A tryptophan on a helix, flanked by glutamates and lysines, is the most distinctive residue of this site on Prophage Lp2 protein 24 from Peptoniphilus. The binder is a nanobody, numbered sequentially along its chain rather than by an antibody scheme. However plausible they look, all structures and binding effects described here are computed predictions, not measurements.

The target, possibly one domain of the protein: MIHKIVIKNRLPGMNEVINKNRVNKFAGARLKKETTEMIAWNIKAQMNGKIKNQIDITFKWHCKDKRRDKDNIMSAQKFIFDGLQMAGIIKNDGWNEVRNISHEFLMSGTEMVEIYMQEV

The starting nanobody: QVQLQESGGGLVQAGGSLRLTCALSERIESFYYLGWFRQPPGKEREFVASLRTSDGSTHYTDSVKGRFTISRDNAENTLYLQMNSLKTEDTAVYYCAARKRSGNSGTFGEEYWGQGTQVTVSS

Backbone model:
């Protein structure tokens, strides 16, 4: 079974968290918490229940420009895994729950991420 | 029993404005977050905007930034969504939502939803 979630926002990566910490020692933690909570609420609005089987997960990152390096863009996956856990979709993101992780990047007119979870 | 009731939806031409109102049955301060979601025809419900009650900080889905404003009136126990420069893709049922703080760190607290109000934007 395949599940799809769409987050229609530009998500911060780890560089943005690091920069927030330079401004204020609590600002990076706040950004991480707020981002995770927004993602979890988005997930709760789009799907119900939990996934009990192991998954392969694909992140399709839509980018407006090439200003951010791909490793920074994809680093936002940590907030998505935390959001999936907070929303109760997966128990955690360990070896038993997640098999393969794939990242795809495409230029489109929008900043967003499509998340595909295929039960194994 | 927490109750949320939306109003203010309707038919409007593209470029127009609408103001949605959500009446809450409890004090706004008893909630951790307030928010607006929408469900376009034939699509999944999606996040629009949220407001954290402790400090008033806001967050918006990217497609509405600069056009929509979430706000509140604590005295009236009311949440608002001001929608300006409306586009046909804003056509949806709009839902008011509220969330209480979880007692356990890392878990999602109880959430409450309104019945929805239809917004139709014609070209």
């Amino acid at each position: 079974m395949i599940h799809k979630i769409v987050i229609k926002n530009r998500l911060p990566g780890m560089n943005e968290v690091i920069n927030k910490n330079r401004v204020n020692k609590f600002a990076g933690a706040r950004l991480k918490k707020e981002t995770t909570e927004m993602i979890a609420w988005n997930i709760k609005a789009q799907m119900n229940g939990k996934i009990k089987n192991q998954i392969d997960i694909t992140f399709k990152w839509h980018c407006k420009d090439k200003r951010r390096d791909k490793d920074n863009i994809m680093s936002a996956q940590k907030f998505i895994f935390d959001g999936l856990q907070m929303a109760g979709i997966i128990k955690n993101d360990g070896w038993n729950e997640v098999r393969n992780i794939s990242h795809e990047f495409l230029m489109s007119g929008t900043e967003m991420v499509e998340i595909y979870m295929q039960e194994v | 029993q927490v109750q949320l009731q939306e109003s203010g939806g309707g038919l409007v031409q593209a470029g127009g404005s609408l103001r949605l109102t959500c009446a809450l049955s409890e004090r706004i301060e008893s909630f951790y977050y307030l928010g607006w979601f929408r469900q376009p025809p034939g699509k999944e419900r999606e996040f629009v905007a949220s407001l954290r009650t402790s400090d008033g900080s806001t967050h918006y889905t990217d497609s509405v930034k600069g056009r929509f404003t979430i706000s509140r009136d604590n005295a009236e126990n009311t949440l608002y969504l001001q929608m300006n420069s409306l586009k046909t893709e804003d056509t949806a049922v709009y839902y008011c939502a509220a969330r209480k703080r979880s007692g356990n760190s890392g878990t999602f607290g109880e959430e409450y939803w309104g019945q929805g109000t239809q917004v139709t934007v014609s070209s």

At the start, target W41 is surrounded by binder Y33, F37, S50, A97, R99 and F108. Along the same helix, target E34, E37 and K44 form salt bridges with binder R52, R99 and E111, respectively, while the nanobody framework meets the target's K8–R10 loop. Each variant mutates the baseline, meaning the best nanobody so far, and is compared with it.

## Positions 32, 34 and 101

Y32→T + L34→D + R101→F is predicted to weaken binding greatly. In the baseline, Y32 of CDR1 hydrogen-bonds to target E37, L34 grazes target W41, and R101 of CDR3 sits near the like charge of target K33. The variant cannot be placed reliably on the target, so its contacts are unknown. An aspartate at a normally inward-facing position may disturb the fold, but the mutations cannot be judged separately.

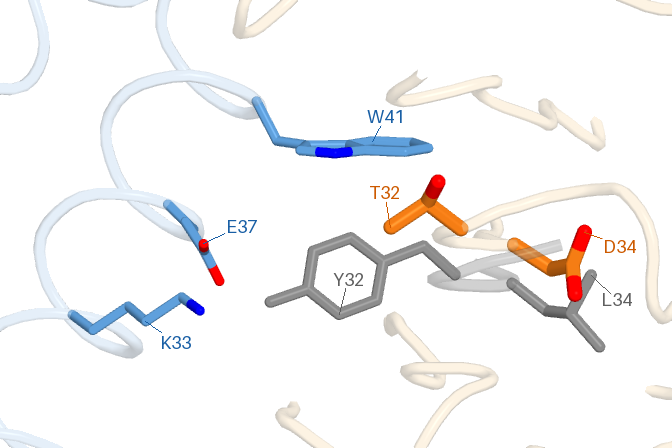
Y32→T and L34→D near target K33, E37 and W41, with old side chains gray, new ones orange and target residues blue. Here and below, any dashes link polar atoms that lie close in one sampled model; a bond that most other predictions lack is treated as absent in the text.

## Position 107

T107→V leaves predicted affinity about the same. Threonine and valine have similar shapes, and either one only brushes target M86 from this CDR3 position. Binder Y32 loses its packing against target E37 at no evident cost, and the baseline stands.

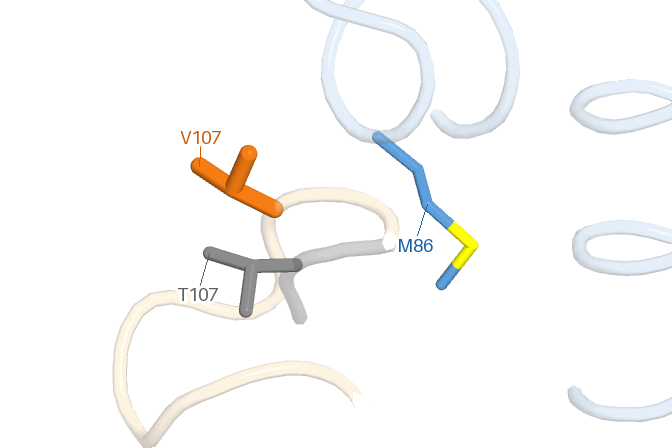
T107→V beside target M86.

## Positions 35 and 108

With G35→A + F108→G, predicted affinity decreases sharply. The F108 ring lies against target A40, W41, K44 and M86, a broad surface that glycine cannot cover. G35 lies at the edge of target W41, where even a methyl group might crowd its neighbours. Either could explain the result, as no dependable model of the complex emerges.

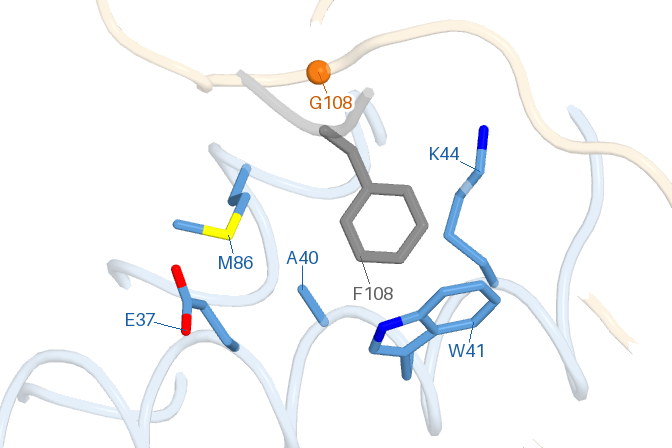
F108→G with target A40, W41, K44 and M86.

## Positions 32 and 33

The Y32→W + Y33→L variant is expected to be a weaker binder. W32 still rests against target E37 and L33 against target W41, but the tyrosines' hydrogen bonds to E37 are gone. Binder E111 also loses its salt bridge to target K44. New bridges from binder R52 to target E37 and binder D55 to target R30 apparently do not compensate.

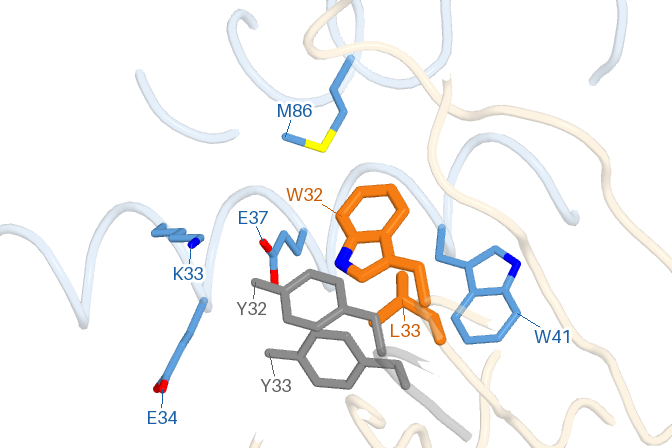
Y32→W and Y33→L near target E37 and W41.

## Position 99

R99→M is predicted to strengthen binding, and it joins the baseline. The arginine packs against target W41 and pairs with target E37. Methionine keeps the tryptophan contact and adds packing against target K44, while binder R52 takes over the salt bridge to E37. A flexible, uncharged side chain probably suits the space between an indole and a lysine better than a cation does. Binder R101 also no longer sits close to target K33.

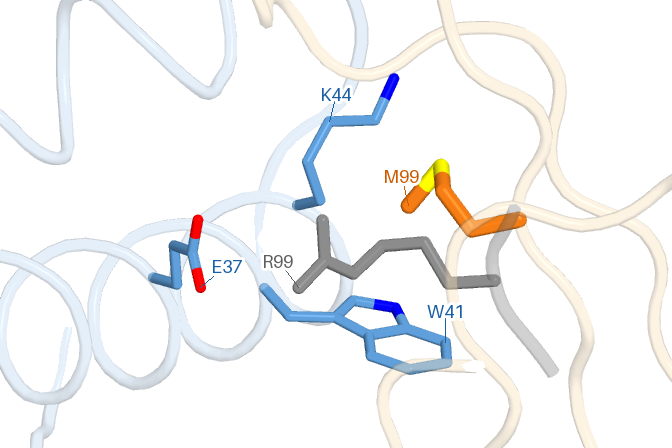
R99→M among target E37, W41 and K44.

## Positions 33, 98 and 106

Y33→A + A98→T + G106→N makes no appreciable difference to predicted binding and is not kept. Alanine gives up the tyrosine's hydrogen bond to target E37 but still touches target W41, against which binder F47 now packs too. Positions 98 and 106 remain marginal to target W41 and M86, respectively. The Y33 hydrogen bond therefore looks dispensable here.

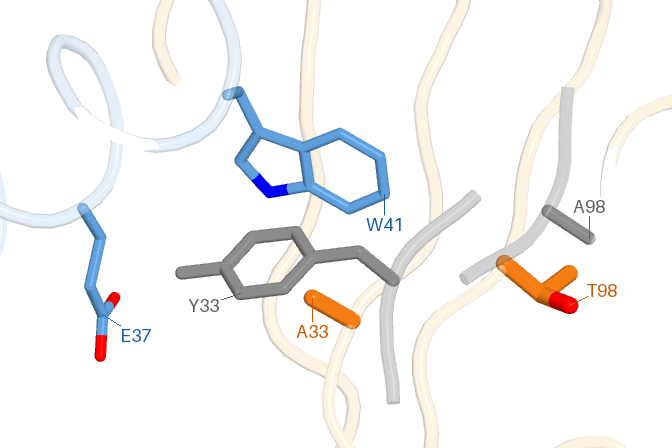
Y33→A and A98→T with target E37 and W41.

## Positions 32 and 106

Y32→G + G106→L is level with the baseline by the score, so nothing carries forward. Position 32 loses its hydrogen bond to target E37, and L106 hardly reaches target M86. Binder F47 gains packing on target W41 and binder T107 on target M86, while binder E111 loses packing on target K44. These shifts may roughly cancel.

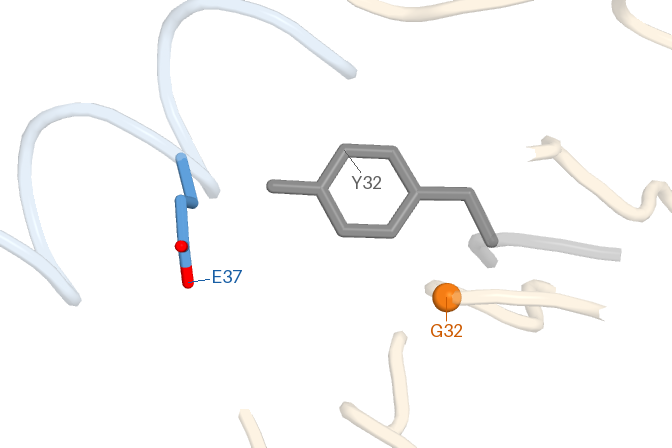
Y32→G beside target E37.

## Positions 35, 108 and 109

G35→Q + F108→R + G109→N is predicted to diminish binding severely, and yields no credible bound arrangement. In the baseline, F108 covers target A40, W41, K44 and M86, G109 skims K44, and G35 makes no stable contact. Arginine would bring a positive charge onto a largely nonpolar patch beside a lysine, although replacing either glycine could also be responsible.

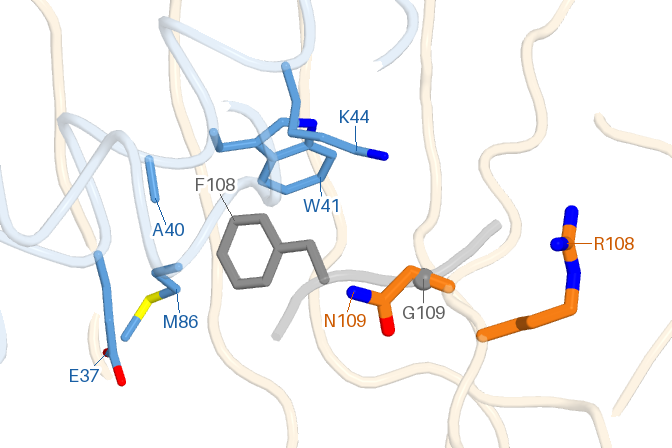
F108→R and G109→N, laid onto the earlier design's pose, with target A40, W41, K44 and M86.

## Positions 57 and 111

With S57→V + E111→D, predicted affinity increases greatly, and both mutations are carried forward. In CDR2, valine packs against target E34, where serine has no lasting contact. In CDR3, the shorter aspartate retains the packing and salt bridge with target K44 and adds a hydrogen bond to target W41.

A carboxylate held closer to the backbone may fit this spot better. Neither mutation is tested alone, however, so the credit cannot be divided. The gain comes even though binder M99 loses its packing on target K44 and binder R101 again approaches target K33.

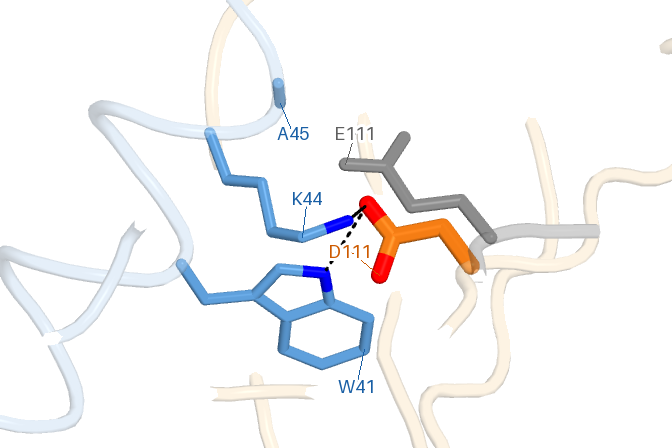
E111→D with target W41, K44 and A45.

## Position 109

G109→W is predicted to weaken binding. The glycine backbone hydrogen-bonds to target K44, and tryptophan trades that bond for packing against target E37, A40, K44 and M86. Across the interface, binder V57 loses its packing on target E34, and binder H59 its hydrogen bond to that residue's backbone. The bulky ring may shift the nanobody, gaining local contact at the expense of CDR2.

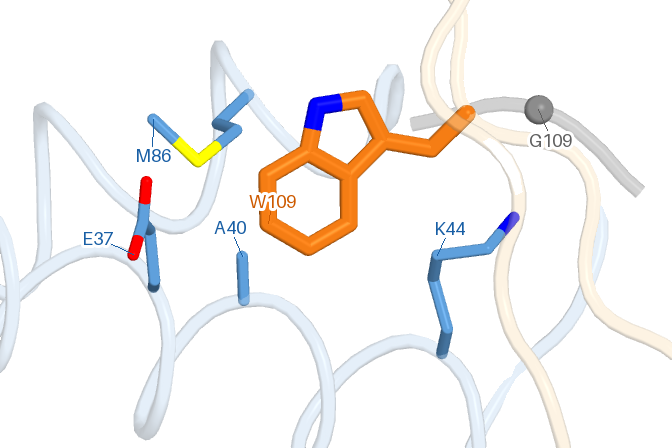
G109→W among target E37, A40, K44 and M86.

## Positions 33, 34 and 107

Y33→G + L34→F + T107→V is predicted to boost binding and becomes the baseline. Glycine gives up the tyrosine's hydrogen bond to target E37 and its packing on target E37 and W41. Position 34 stays at the fringe of W41, and position 107 at the fringe of target Q85 and M86.

The new contacts arise elsewhere: binder R45 hydrogen-bonds to the backbone of target A45, binder H59 hydrogen-bonds to target E34, and binder F47 moves its packing from target M38 to W41. Binder V57 and A97 lose their packing. Removing the tyrosine may let the nanobody settle differently on the helix, though no single mutation can be credited.

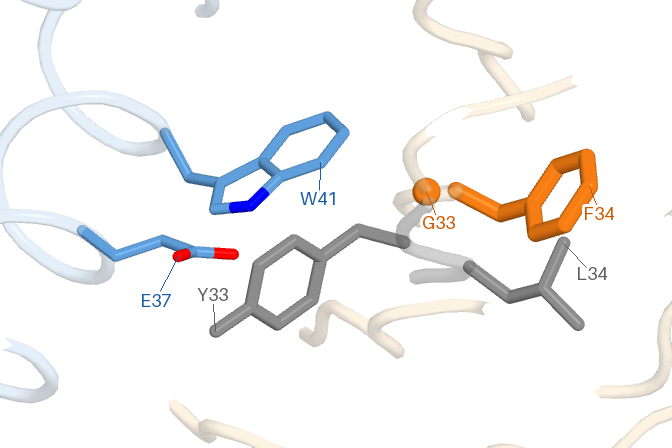
Y33→G and L34→F near target E37 and W41.

## Positions 107 and 108

Predicted affinity holds steady with V107→L + F108→N, and the baseline is retained. Asparagine keeps the backbone hydrogen bond with target M86 but loses the ring's packing. Leucine, reaching further than valine, now covers target A40, W41 and M86, and its backbone hydrogen-bonds to target K44. The patch seems to accept a hydrophobic side chain from either position.

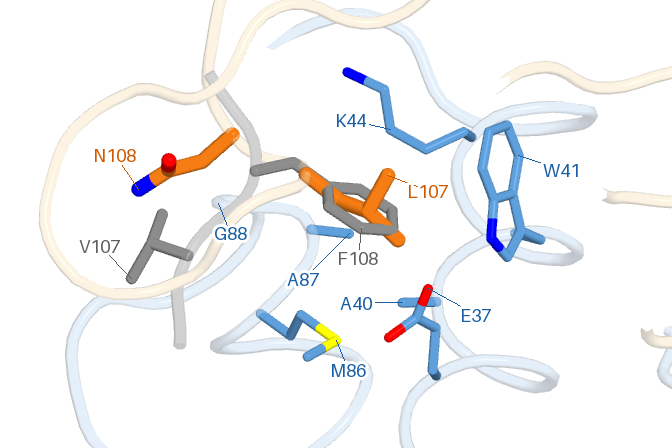
V107→L and F108→N with target A40, W41, K44 and M86.

## Positions 57 and 106

V57→Y + G106→L is inferior by the score. Tyrosine packs against target E34, which valine now only grazes, but binder H59 loses its hydrogen bond to E34 and its packing on target E37. L106 stays peripheral to target Q85 and M86. Since G106→L also appears in a neutral variant, the likelier cause is the tyrosine disturbing H59.

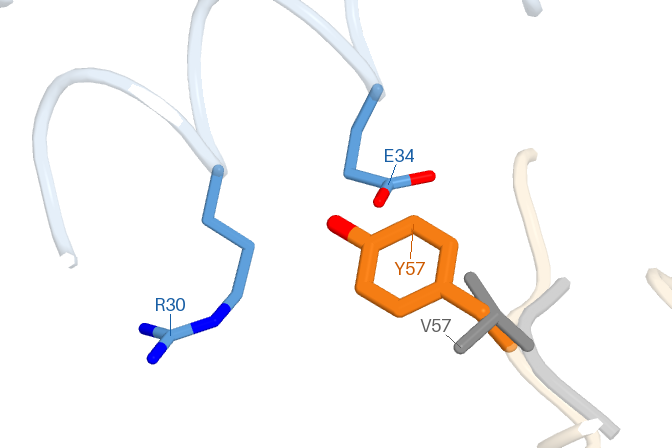
V57→Y near target R30 and E34.

## Positions 33 and 52

G33→V + R52→S is expected to give a much weaker binder. Serine loses the arginine's salt bridges to target E34 and E37 and makes no persistent contact of its own. Valine gains packing on target W41, but binder Y32 lets go of target E37 and binder H59 loses a hydrogen bond to target E34. Leaving these glutamates without their cation is plausibly costly, though valine may contribute as well.

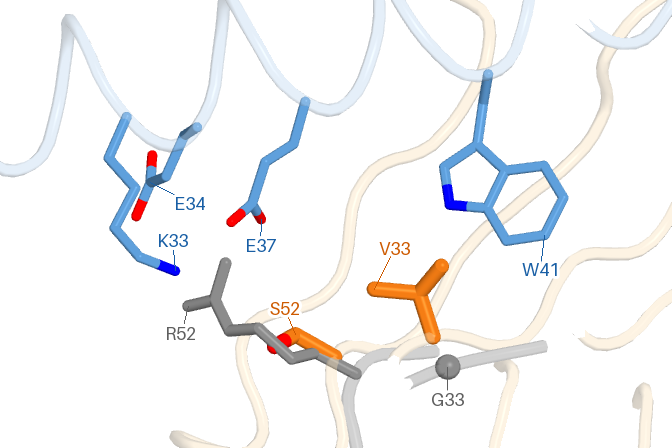
G33→V and R52→S with target K33, E34, E37 and W41.

## Position 34

F34→Y has essentially no effect on predicted binding, and phenylalanine stays. Either ring makes only glancing contact with target W41, and the added hydroxyl finds no partner on the target.

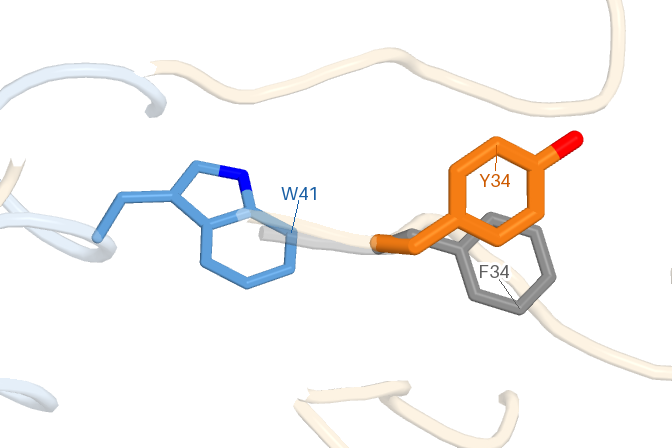
F34→Y beside target W41.

## Positions 34 and 35

For F34→I + G35→F, predicted affinity decreases steeply. Isoleucine loses the faint contact with target W41. The new ring at 35 packs against that tryptophan, but binder F37 no longer does, and binder H59 loses a hydrogen bond to target E34 and packing on target E37. This suggests that G35 leaves room for the tryptophan to seat, consistent with the alanine and glutamine variants, although position 35 is never changed alone.

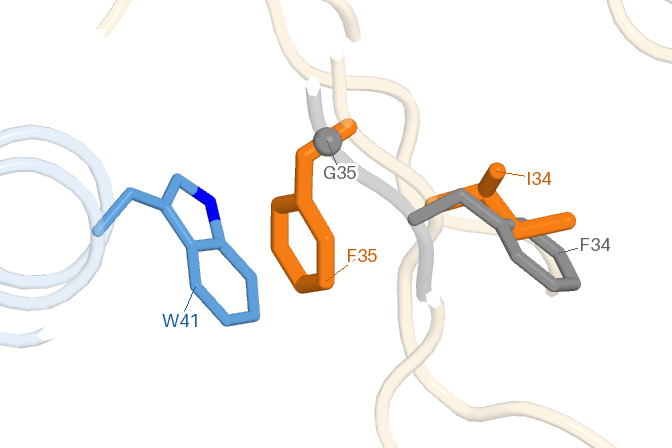
F34→I and G35→F with target W41.

## Position 33

G33→L is predicted to diminish binding greatly. Glycine lies just within reach of target W41, whereas leucine only brushes target E37. Binder S50 loses its packing on W41 and binder H59 its hydrogen bonds to target E34, despite renewed packing by binder F47, V57 and A97. Size alone is an unlikely explanation, since earlier baselines accommodate tyrosine here. A branched aliphatic shape may fit poorly, which agrees with the other leucine and valine variants at this position.

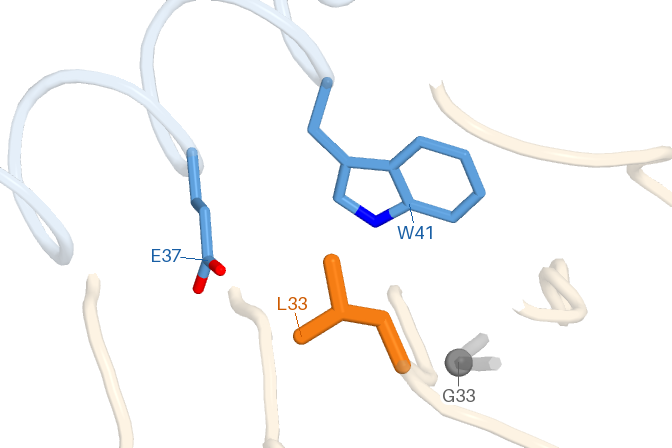
G33→L near target E37 and W41.

## The resulting design

The best design carries Y33→G + L34→F + S57→V + R99→M + T107→V + E111→D. It is expected to be a much stronger binder than the starting nanobody, and its interface is modelled with confidence.

Its sequence: QVQLQESGGGLVQAGGSLRLTCALSERIESFYGFGWFRQPPGKEREFVASLRTSDGVTHYTDSVKGRFTISRDNAENTLYLQMNSLKTEDTAVYYCAAMKRSGNSGVFGEDYWGQGTQVTVSS

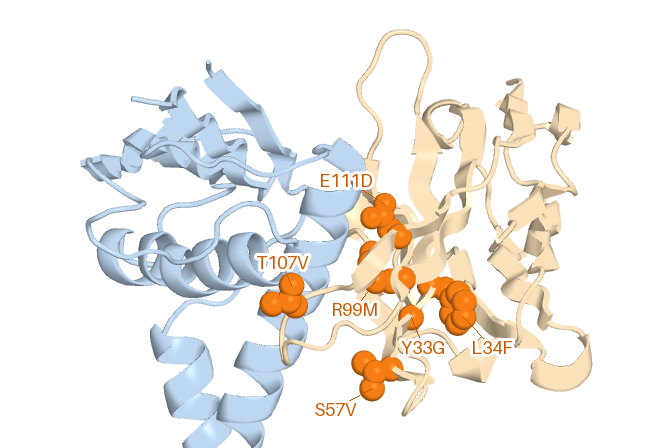
The final complex, with the target pale blue, the binder pale orange and side chains that differ from the start shown as orange spheres.

## What this target wants

The predictions favor a largely nonpolar, uncrowded seat for target W41, formed by binder F37, F47, S50, M99 and F108. Methionine is preferred to arginine at 99, the only gain traced to a single mutation. The adjoining patch at target A40 and M86 appears to need hydrophobic cover, from binder F108 or from a leucine at 107.

Around that core, the models favor complementary polar groups: binder R52 pairing with target E34 and E37, binder H59 hydrogen-bonding to E34, and an acid at binder 111 facing target K44. Aspartate there, together with valine at 57, gives the largest predicted gain. Binder Y32 also bonds to target E37 but seems replaceable. Framework E46, Y60, T61 and D62 hold the target's K8–R10 loop, although no variant tests them.

The predictions argue for keeping glycine at binder 33 and 35. They count against branched aliphatic side chains at 33, large aromatics at 57 or 109, and removing R52 or F108 without a substitute. Added packing is not expected to help when it costs the hydrogen bonds between binder H59 and target E34.